Designing a minibinder for a Chromatiaceae phytochrome sensor protein

The target is a phytochrome sensor protein from Chromatiaceae, possibly a single domain of it: MKRHTVPDDAITEAMAVAYLDRHPDLLLHHPELLVKMDVPHGGDGAVSLVERQLALLREQIAQERQRLAFLVERAREYESLSEHLHELTTKLILARSVKHVQDILDVELRIEFGAEAVALLPSPPPDEAPKHAPSQTPKDPQEIAPDTPAAAPTDIDKLLELDHCQCGPLNPDQYAELFGSQVENLRSAALIPLRAPKMHGLLAIASHDPDRFTPDMGTVALERLADIIGAKLIELALSHHD

The starting binder is: MSPFEEALEVVRRASNLPPEVAEEMYEELIEVLEAFLRYGGPDFSEGERELLRLLKREAERALEEARRRRRR

Modelled complex:
């Protein structure tokens, strides 16, 4: 007497496919099966689905490794900026005049942030800020009375209205208005609004290096610096003649 | 440098940064670690995957701390 049997291949294949769908890492746990598998290499240019999936996964992991390396670099850069901000802040705490603040910024922003030019706006009159950065003094200092106070230009008025930090290249007129016509070859800048009660000001720093102050750089440390500078300038103003 | 050393370096260095910067960096690190766990099966042993889970857990704790410090 012969029994009818259910075809083993049909039942086994469907159950195997369903099991593999629920357990996509099964073959990772059974590498002996991978050795036995007949995986075609595609002699006519066809690529198996398994080989294609592996290539896509490896490409994705390589991209994530690249993101991770970028994160490490960013973390190192932010940490360095944070350390420099701390050191700068301790010097600003000890400053006793607006002139001294300017001198500290001129030195420290050149050394720590790679800035070739620094401007603090609105600038005090020259008699209150007796030492300018020595960027343009081809002659020995002459004690000539200033002929006129500089009128505020319209483009500077717009810069004083900034509500957030901006980094990137400026146009040539903006470089000249912020830093003077005598400072040349500036290729990137950071514009940092000073926000303190009763004060609207701007800190501008610039570099010859076009990659120093880029539009995508993080600005949190520069914004904290601007808050500290604004607070210090208010403190100094209150200490004088109030 | 291994991805485990790199991830640990990000966790340590970002802890000394302003909370808003740290939050952004931890969020991105967690996304990377999730991608390693989801798509990295052929490249990571089970022991390495367990280390990735630990690093992700540490990054998540650091993220919560950064968010807490940011709220004033």
């Amino acid at each position: 007497m012969k029994r009818h049997t259910v075809p083993d291949d049909a039942i086994t294949e469907a159950m195997a496919v369903a099991y593999l769908d629920r357990h996509p890492d099964l073959l990772l746990h059974h590498p002996e099966l991978l050795v036995k598998m007949d995986v075609p290499h595609g002699g006519d240019g066809a690529v198996s689905l398994v080989e294609r999936q592996l290539a896509l996964l490896r490409e994705q992991i390589a991209q994530e490794r690249q993101r991770l390396a970028f994160l490490v670099e960013r973390a190192r850069e932010y940490e360095s900026l944070s350390e420099h901000l701390h050191e700068l802040t301790t010097k600003l705490i000890l400053a006793r005049s607006v002139k001294h603040v300017q001198d500290i910024l001129d030195v420290e922003l050149r050394i720590e942030f790679g800035a070739e030019a620094v401007a603090l706006l609105p600038s005090p009159p020259p008699d209150e800020a007796p030492k300018h950065a020595p960027s343009q003094t081809p002659k020995d200092p002459q004690e000539i009375a200033p002929d006129t106070p500089a009128a505020a230009p319209t483009d500077i008025d717009k810069l004083l209205e900034l509500d957030h930090c901006q980094c990137g290249p400026l146009n040539p007129d903006q470089y000249a208005e912020l830093f003077g016509s005598q400072v040349e070859n500036l290729r990137s800048a950071a514009l940092i609004p000073l926000r303190a009660p009763k004060m609207h000001g701007l800190l501008a720093i610039a570099s010859h290096d076009p990659d120093r102050f880029t539009p995508d750089m993080g600005t949190v440390a520069l914004e904290r610096l601007a808050d500290i500078i604004g607070a210090k300038l208010i403190e100094l103003a209150l200490s004088h003649h109030d | 440098m291994s991805p485990f050393e790199e991830a640990l370096e990000v966790v340590r260095r970002a802890s000394n940064l302003p909370p808003e910067v740290a939050e952004e960096m931890y969020e991105e690190l967690i996304e990377v670690l999730e991608a390693f766990l989801r798509y990295g099966g052929p490249d990571f042993s089970e022991g390495e995957r367990e280390l990735l889970r630990l690093l992700k857990r540490e990054a998540e704790r650091a993220l919560e701390e950064a968010r807490r410090r940011r709220r004033r």

All structures and binding effects here are model predictions, and experiments might show something different.

Variant 1. We begin with A7T, P18K and E28F in the starting binder, our first baseline. A7 grazes the target's L68, P18 rests on V220 and R224, and E28 forms salt bridges with R67 and R74 while touching L71. The combination is predicted to weaken binding greatly, so we drop it. No reliable complex emerges. Removing the charge between two arginines is a plausible cause, though the three mutations cannot be separated.

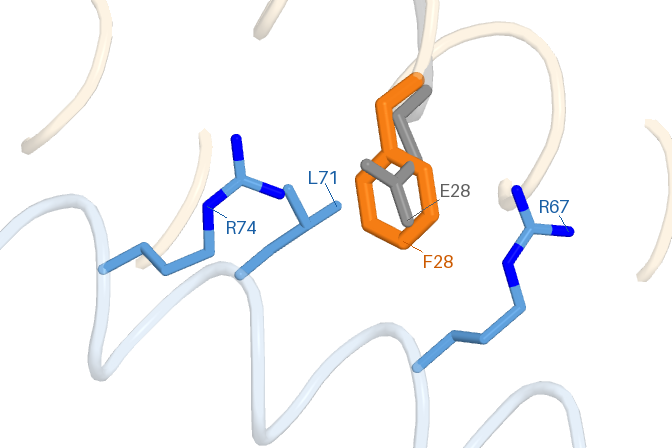
E28F overlaid on the baseline pose near target R67, L71 and R74, with the old side chain gray, the new one orange and the target's residues blue. Each close-up shows one of several predicted models, with close polar atoms joined by dashes; the discussion ignores those that don't recur across predictions.

Variant 2. Next come E24W, E31Y and F36K. The binder's E24 brushes the target's R74, E31 pairs with R67, and F36 lies against I61, E64, R65 and L68. Predicted binding is much weaker, and the baseline stands. The binder finds no convincing placement, perhaps because a salt bridge disappears while a charged lysine replaces a broadly packed ring.

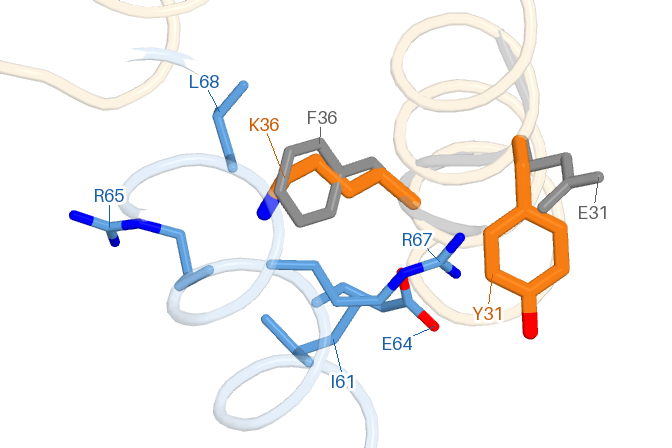
F36K and E31Y overlaid on the baseline pose, with target I61, E64, R65, R67 and L68.

Variant 3. Here we make R13Y, P18W and D43M. R13 lies along the target's A75 and R76 and pairs with E79, P18 meets V220 and R224, and D43 just reaches I61. These mutations are predicted to weaken binding and are set aside. The binder docks differently: Y13 makes a backbone hydrogen bond to Q60, W18 meets L54, and M43 meets Y78 and L81. The new contacts apparently fail to compensate for the original arrangement.

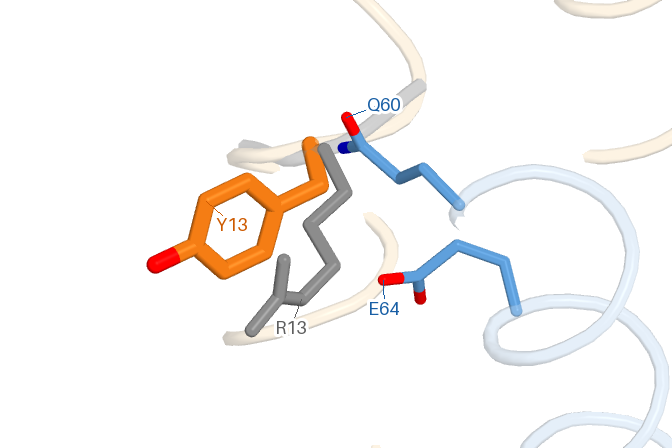
R13Y with the old binder overlaid on the new pose, near target Q60 and E64.

Variant 4. Now take P3L, M25V and E31Y. P3 touches the target's R65, M25 spreads across L71, R74, A75 and Y78, and E31 pairs with R67. The model predicts a large weakening of binding, so we keep the baseline. The docking becomes uncertain. Valine, short and branched near the backbone, may suit this helical position poorly, and the E31 salt bridge is gone again.

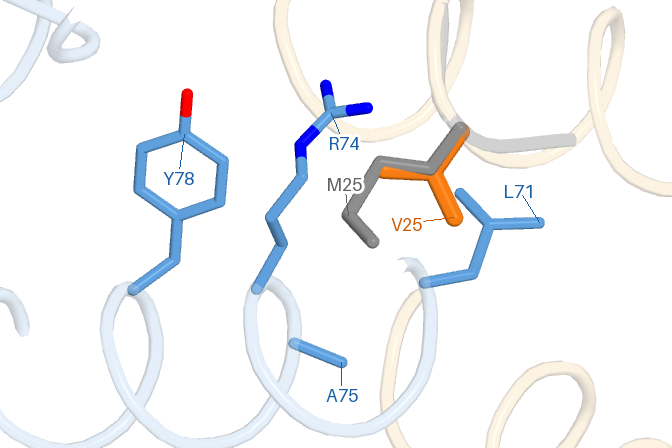
M25V overlaid on the baseline pose, with target L71, R74, A75 and Y78.

Variant 5. Consider P3E, R13A and Y39F. P3 sits against the target's R65, R13 contacts A75, R76 and E79, and Y39 rests on L57 and Q60. Predicted binding is essentially unchanged, and so the baseline stays. E3 now touches L68 and, like the binder's D43, pairs with R65. A13 retains only A75, while F39 keeps both contacts. The tyrosine hydroxyl and the long arginine look dispensable, although gains could be masking losses.

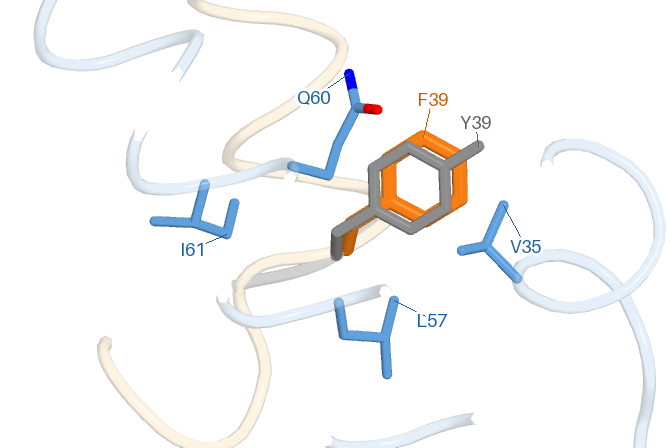
Y39F with the old binder overlaid on the new pose, near target V35, L57, Q60 and I61.

Variant 6. We turn to A7L, E28H and E31K. A7 lightly touches the target's L68, while both glutamates pair with R67, and E28 also with R74. Together they are predicted to weaken binding sharply, and we discard them. No dependable pose remains. Two arginines lose their acidic partners and a lysine arrives nearby, so attraction probably gives way to repulsion.

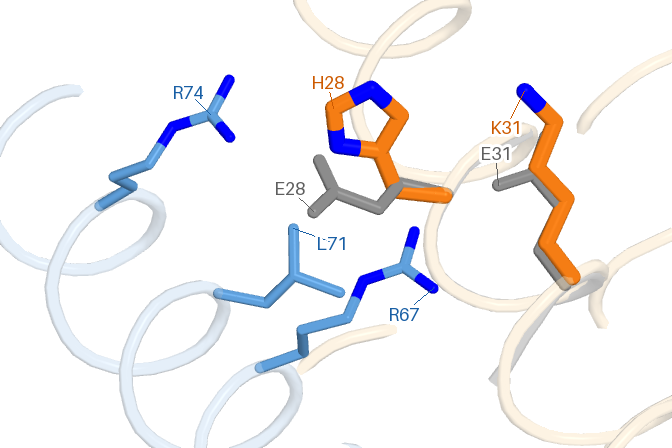
E28H and E31K overlaid on the baseline pose, with target R67, L71 and R74.

Variant 7. This one carries L17W, V21W and E28Q. The binder's L17 and V21 share the target's Y78, V21 also touches V220, and E28 bridges R67 and R74. Binding is predicted to weaken severely, leaving the baseline in place. The model cannot settle on a complex. Glutamine has roughly glutamate's shape without its charge, and two tryptophans may crowd Y78.

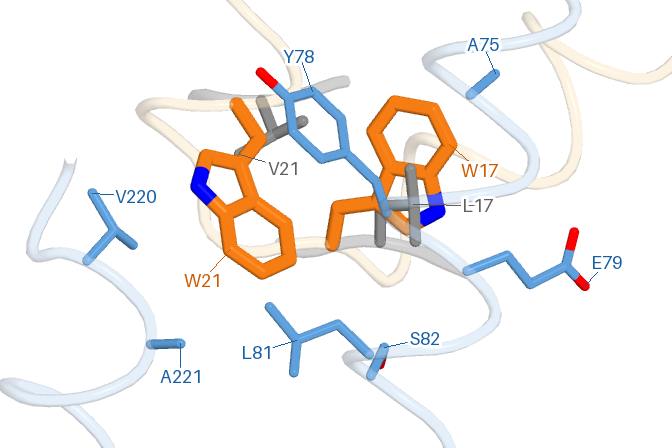
V21W and L17W, with target A75, Y78, E79, L81, S82, V220 and A221.

Variant 8. The mutations are M25H, L29E and E31F. M25 covers the target's L71, R74, A75 and Y78, L29 skims L68 and L71, and E31 pairs with R67. We see far weaker predicted binding and keep none of them. Again the placement is unreliable. Polar groups now replace two greasy side chains facing the target's leucines, which is probably costly, and a salt bridge goes too.

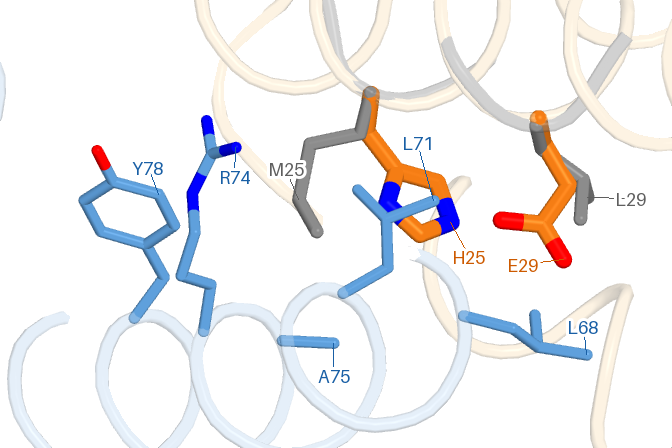
M25H and L29E overlaid on the baseline pose, with target L68, L71, R74, A75 and Y78.

Variant 9. Now we try E6A, M25L and A35G. E6 lies against the target's L68 and V72, M25 against L71, R74, A75 and Y78, and A35 against E64. This set is predicted to strengthen binding and becomes the baseline. L25 keeps all four partners, A6 keeps L68, and G35 only grazes I61 and E64. The binder's V32 gains L68, and its Y39 gains I61. Smaller side chains may let the helices settle closer, with one less charge on a hydrophobic patch, but no single mutation can be credited.

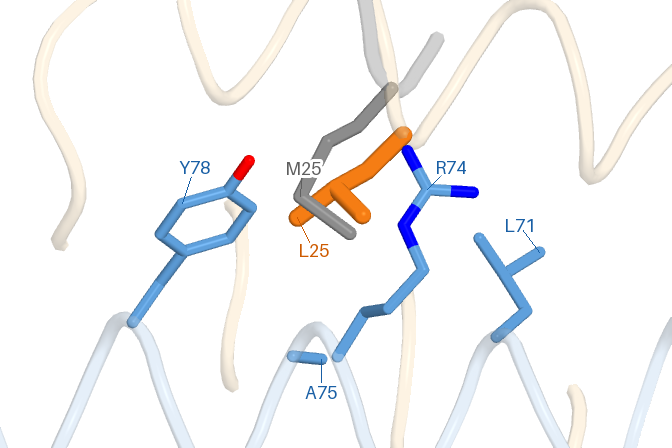
M25L, with target L71, R74, A75 and Y78.

Variant 10. To that design we add L17F, E24P and D43I. In this baseline L17 touches the target's Y78 and E79, E24 pairs with R74, and D43 barely reaches I61. The trio is predicted to strengthen binding, and we carry it forward. F17 adds A75, and I43 nestles against L57, R58 and I61. The binder's P18, V21 and P42 gain Y78, M217 and L54, respectively. Hydrophobic coverage at both ends seems to outweigh two losses: P24 has no lasting contact, and L25 leaves L71, A75 and Y78.

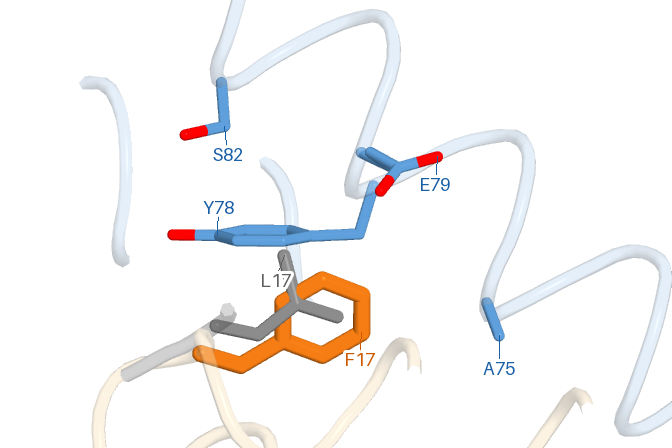
L17F, with target A75, Y78, E79 and S82.

Variant 11. Next are F17A, E28L and E31A. F17 covers the target's A75, Y78 and E79, E28 pairs with R67 and R74, and E31 with R67. A steep weakening of binding is predicted, so the baseline holds. No credible complex forms, probably because the ring's packing and the central salt bridges vanish together.

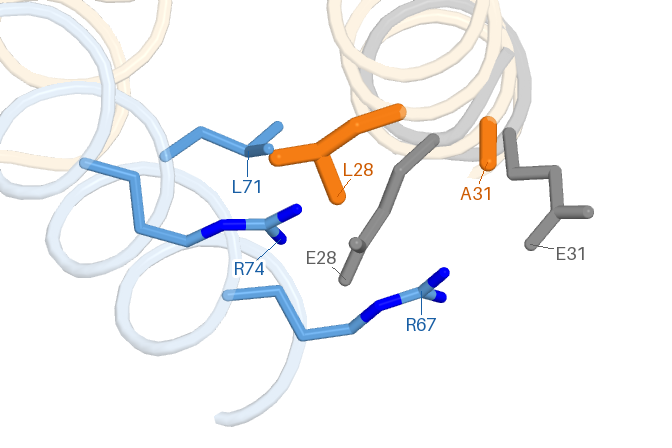
E28L and E31A overlaid on the baseline pose, with target R67, L71 and R74.

Variant 12. Here F17L, F36M and Y39L replace three aromatic rings. F17 rests on the target's A75, Y78 and E79, F36 on I61, E64, R65 and L68, and Y39 on L57, Q60 and I61. The exchange is predicted to weaken binding and is not kept. L39 retains its partners, but L17 loses A75, and M36 loses I61 and L68. Other contacts shift both ways. Broad rings seem to cover this surface better than aliphatic chains do.

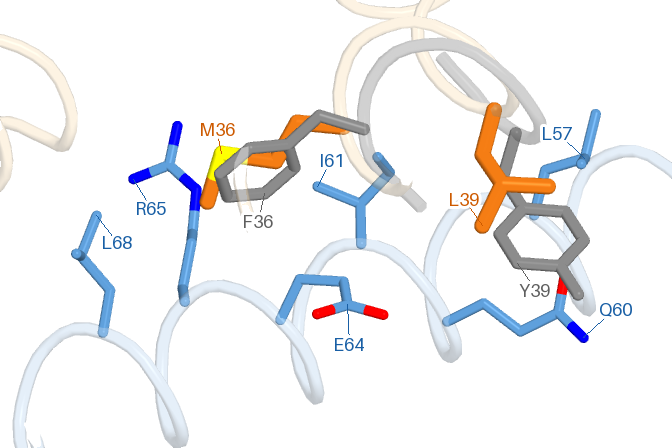
F36M and Y39L, with target L57, Q60, I61, E64, R65 and L68.

Variant 13. We move to A7G, E9Q and L29F. A7 skims the target's L68, E9 pairs with R76, and L29 now rests on L71. Binding weakens greatly in the prediction, and we stay with the baseline. The pose shifts, none of the new residues holds a stable contact, and the binder's V21 and L25 lose M217 and R74, respectively. Besides the lost salt bridge, glycine may loosen the first helix and phenylalanine may disturb the packing.

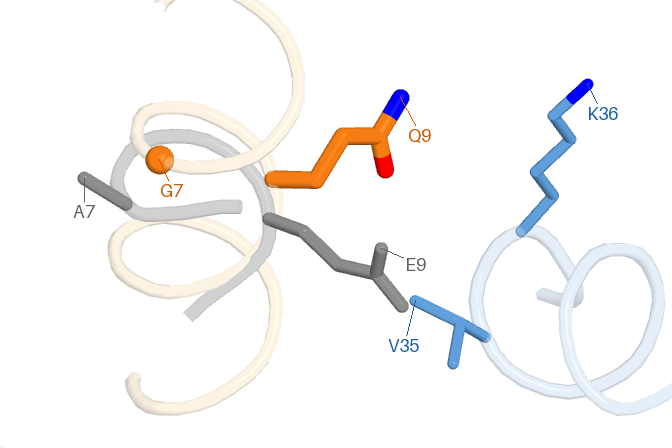
E9Q and A7G with the old binder overlaid on the new pose, near target V35 and K36.

Variant 14. Take A7L, E28S and I43L. A7 sits at the edge of the target's L68, E28 bridges R67 and R74, and I43 contacts L57, R58 and I61. These are predicted to weaken binding markedly, and we drop them. With no trustworthy pose, the conservative I43L is hard to judge. The likelier causes are the missing charge at 28 or the added bulk at 7.

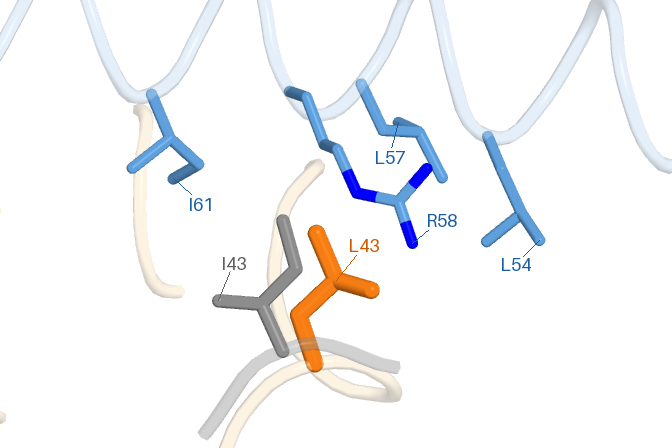
I43L overlaid on the baseline pose, with target L54, L57, R58 and I61.

Variant 15. This variant combines E9D, G35W and Y39N. E9 pairs with the target's R76, G35 grazes I61 and E64, and Y39 covers L57, Q60 and I61. Weaker binding is predicted, so the baseline remains. D9 keeps the salt bridge and W35 reaches L57, Q60, I61 and E64, but N39 only brushes L57. The binder's V21, V32 and F36 lose M217, E64 and I61, respectively. Tryptophan may wedge the helices apart, and may not make up for the ring lost at 39.

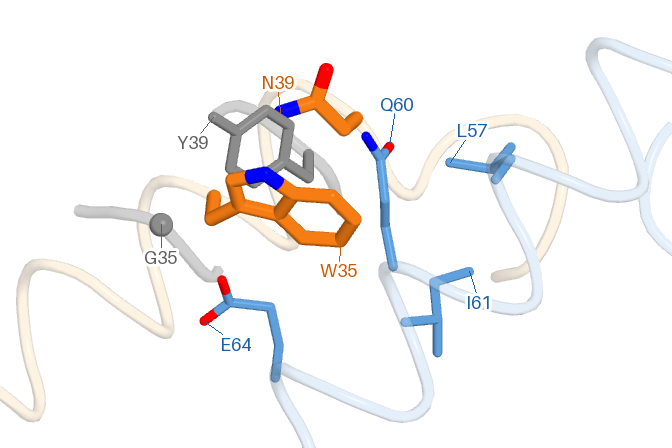
G35W and Y39N, with target L57, Q60, I61 and E64.

The best design is variant 10, which carries E6A, L17F, E24P, M25L, A35G and D43I and is predicted to bind far more strongly than the start: MSPFEAALEVVRRASNFPPEVAEPLYEELIEVLEGFLRYGGPIFSEGERELLRLLKREAERALEEARRRRRR

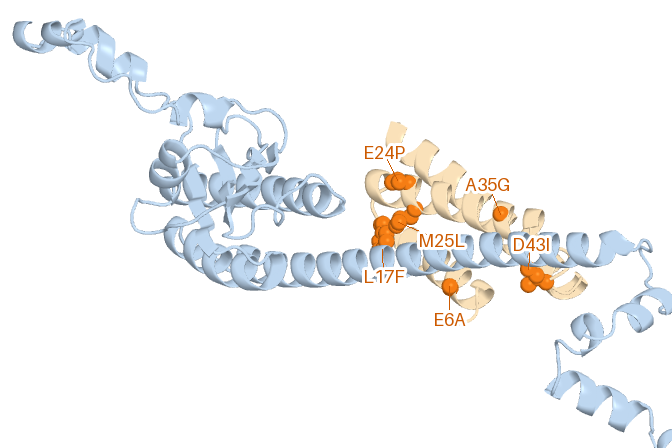
The final complex, with the target pale blue, the binder pale orange and the side chains that differ from the start as orange spheres.

So what does this target want? The predictions favor hydrophobic coverage along its helix from L54 to E79, with acids facing its arginines. At one end, the binder's F17, P18 and V21 gather around Y78, and V21 also reaches M217 and V220. In the middle, V10 and L29 meet L71, and L25 touches R74 and M217. At the other end, rings at 36 and 39 and a hydrophobic residue at 43 surround I61.

The binder's E28 and E31 pair with the target's R67, E28 also with R74, and an acid at 9 with R76. Every variant that replaces E28 or E31 is predicted to bind far more weakly, as is every variant that replaces A7, though always alongside other mutations.

The predictions therefore favor keeping those glutamates, alanine at 7 and small residues at 6 and 35, while positions 3 and 13 appear more forgiving. They argue against polar side chains at 25, 29 and 36, against giving up the aromatic rings, and against tryptophan at the positions tried.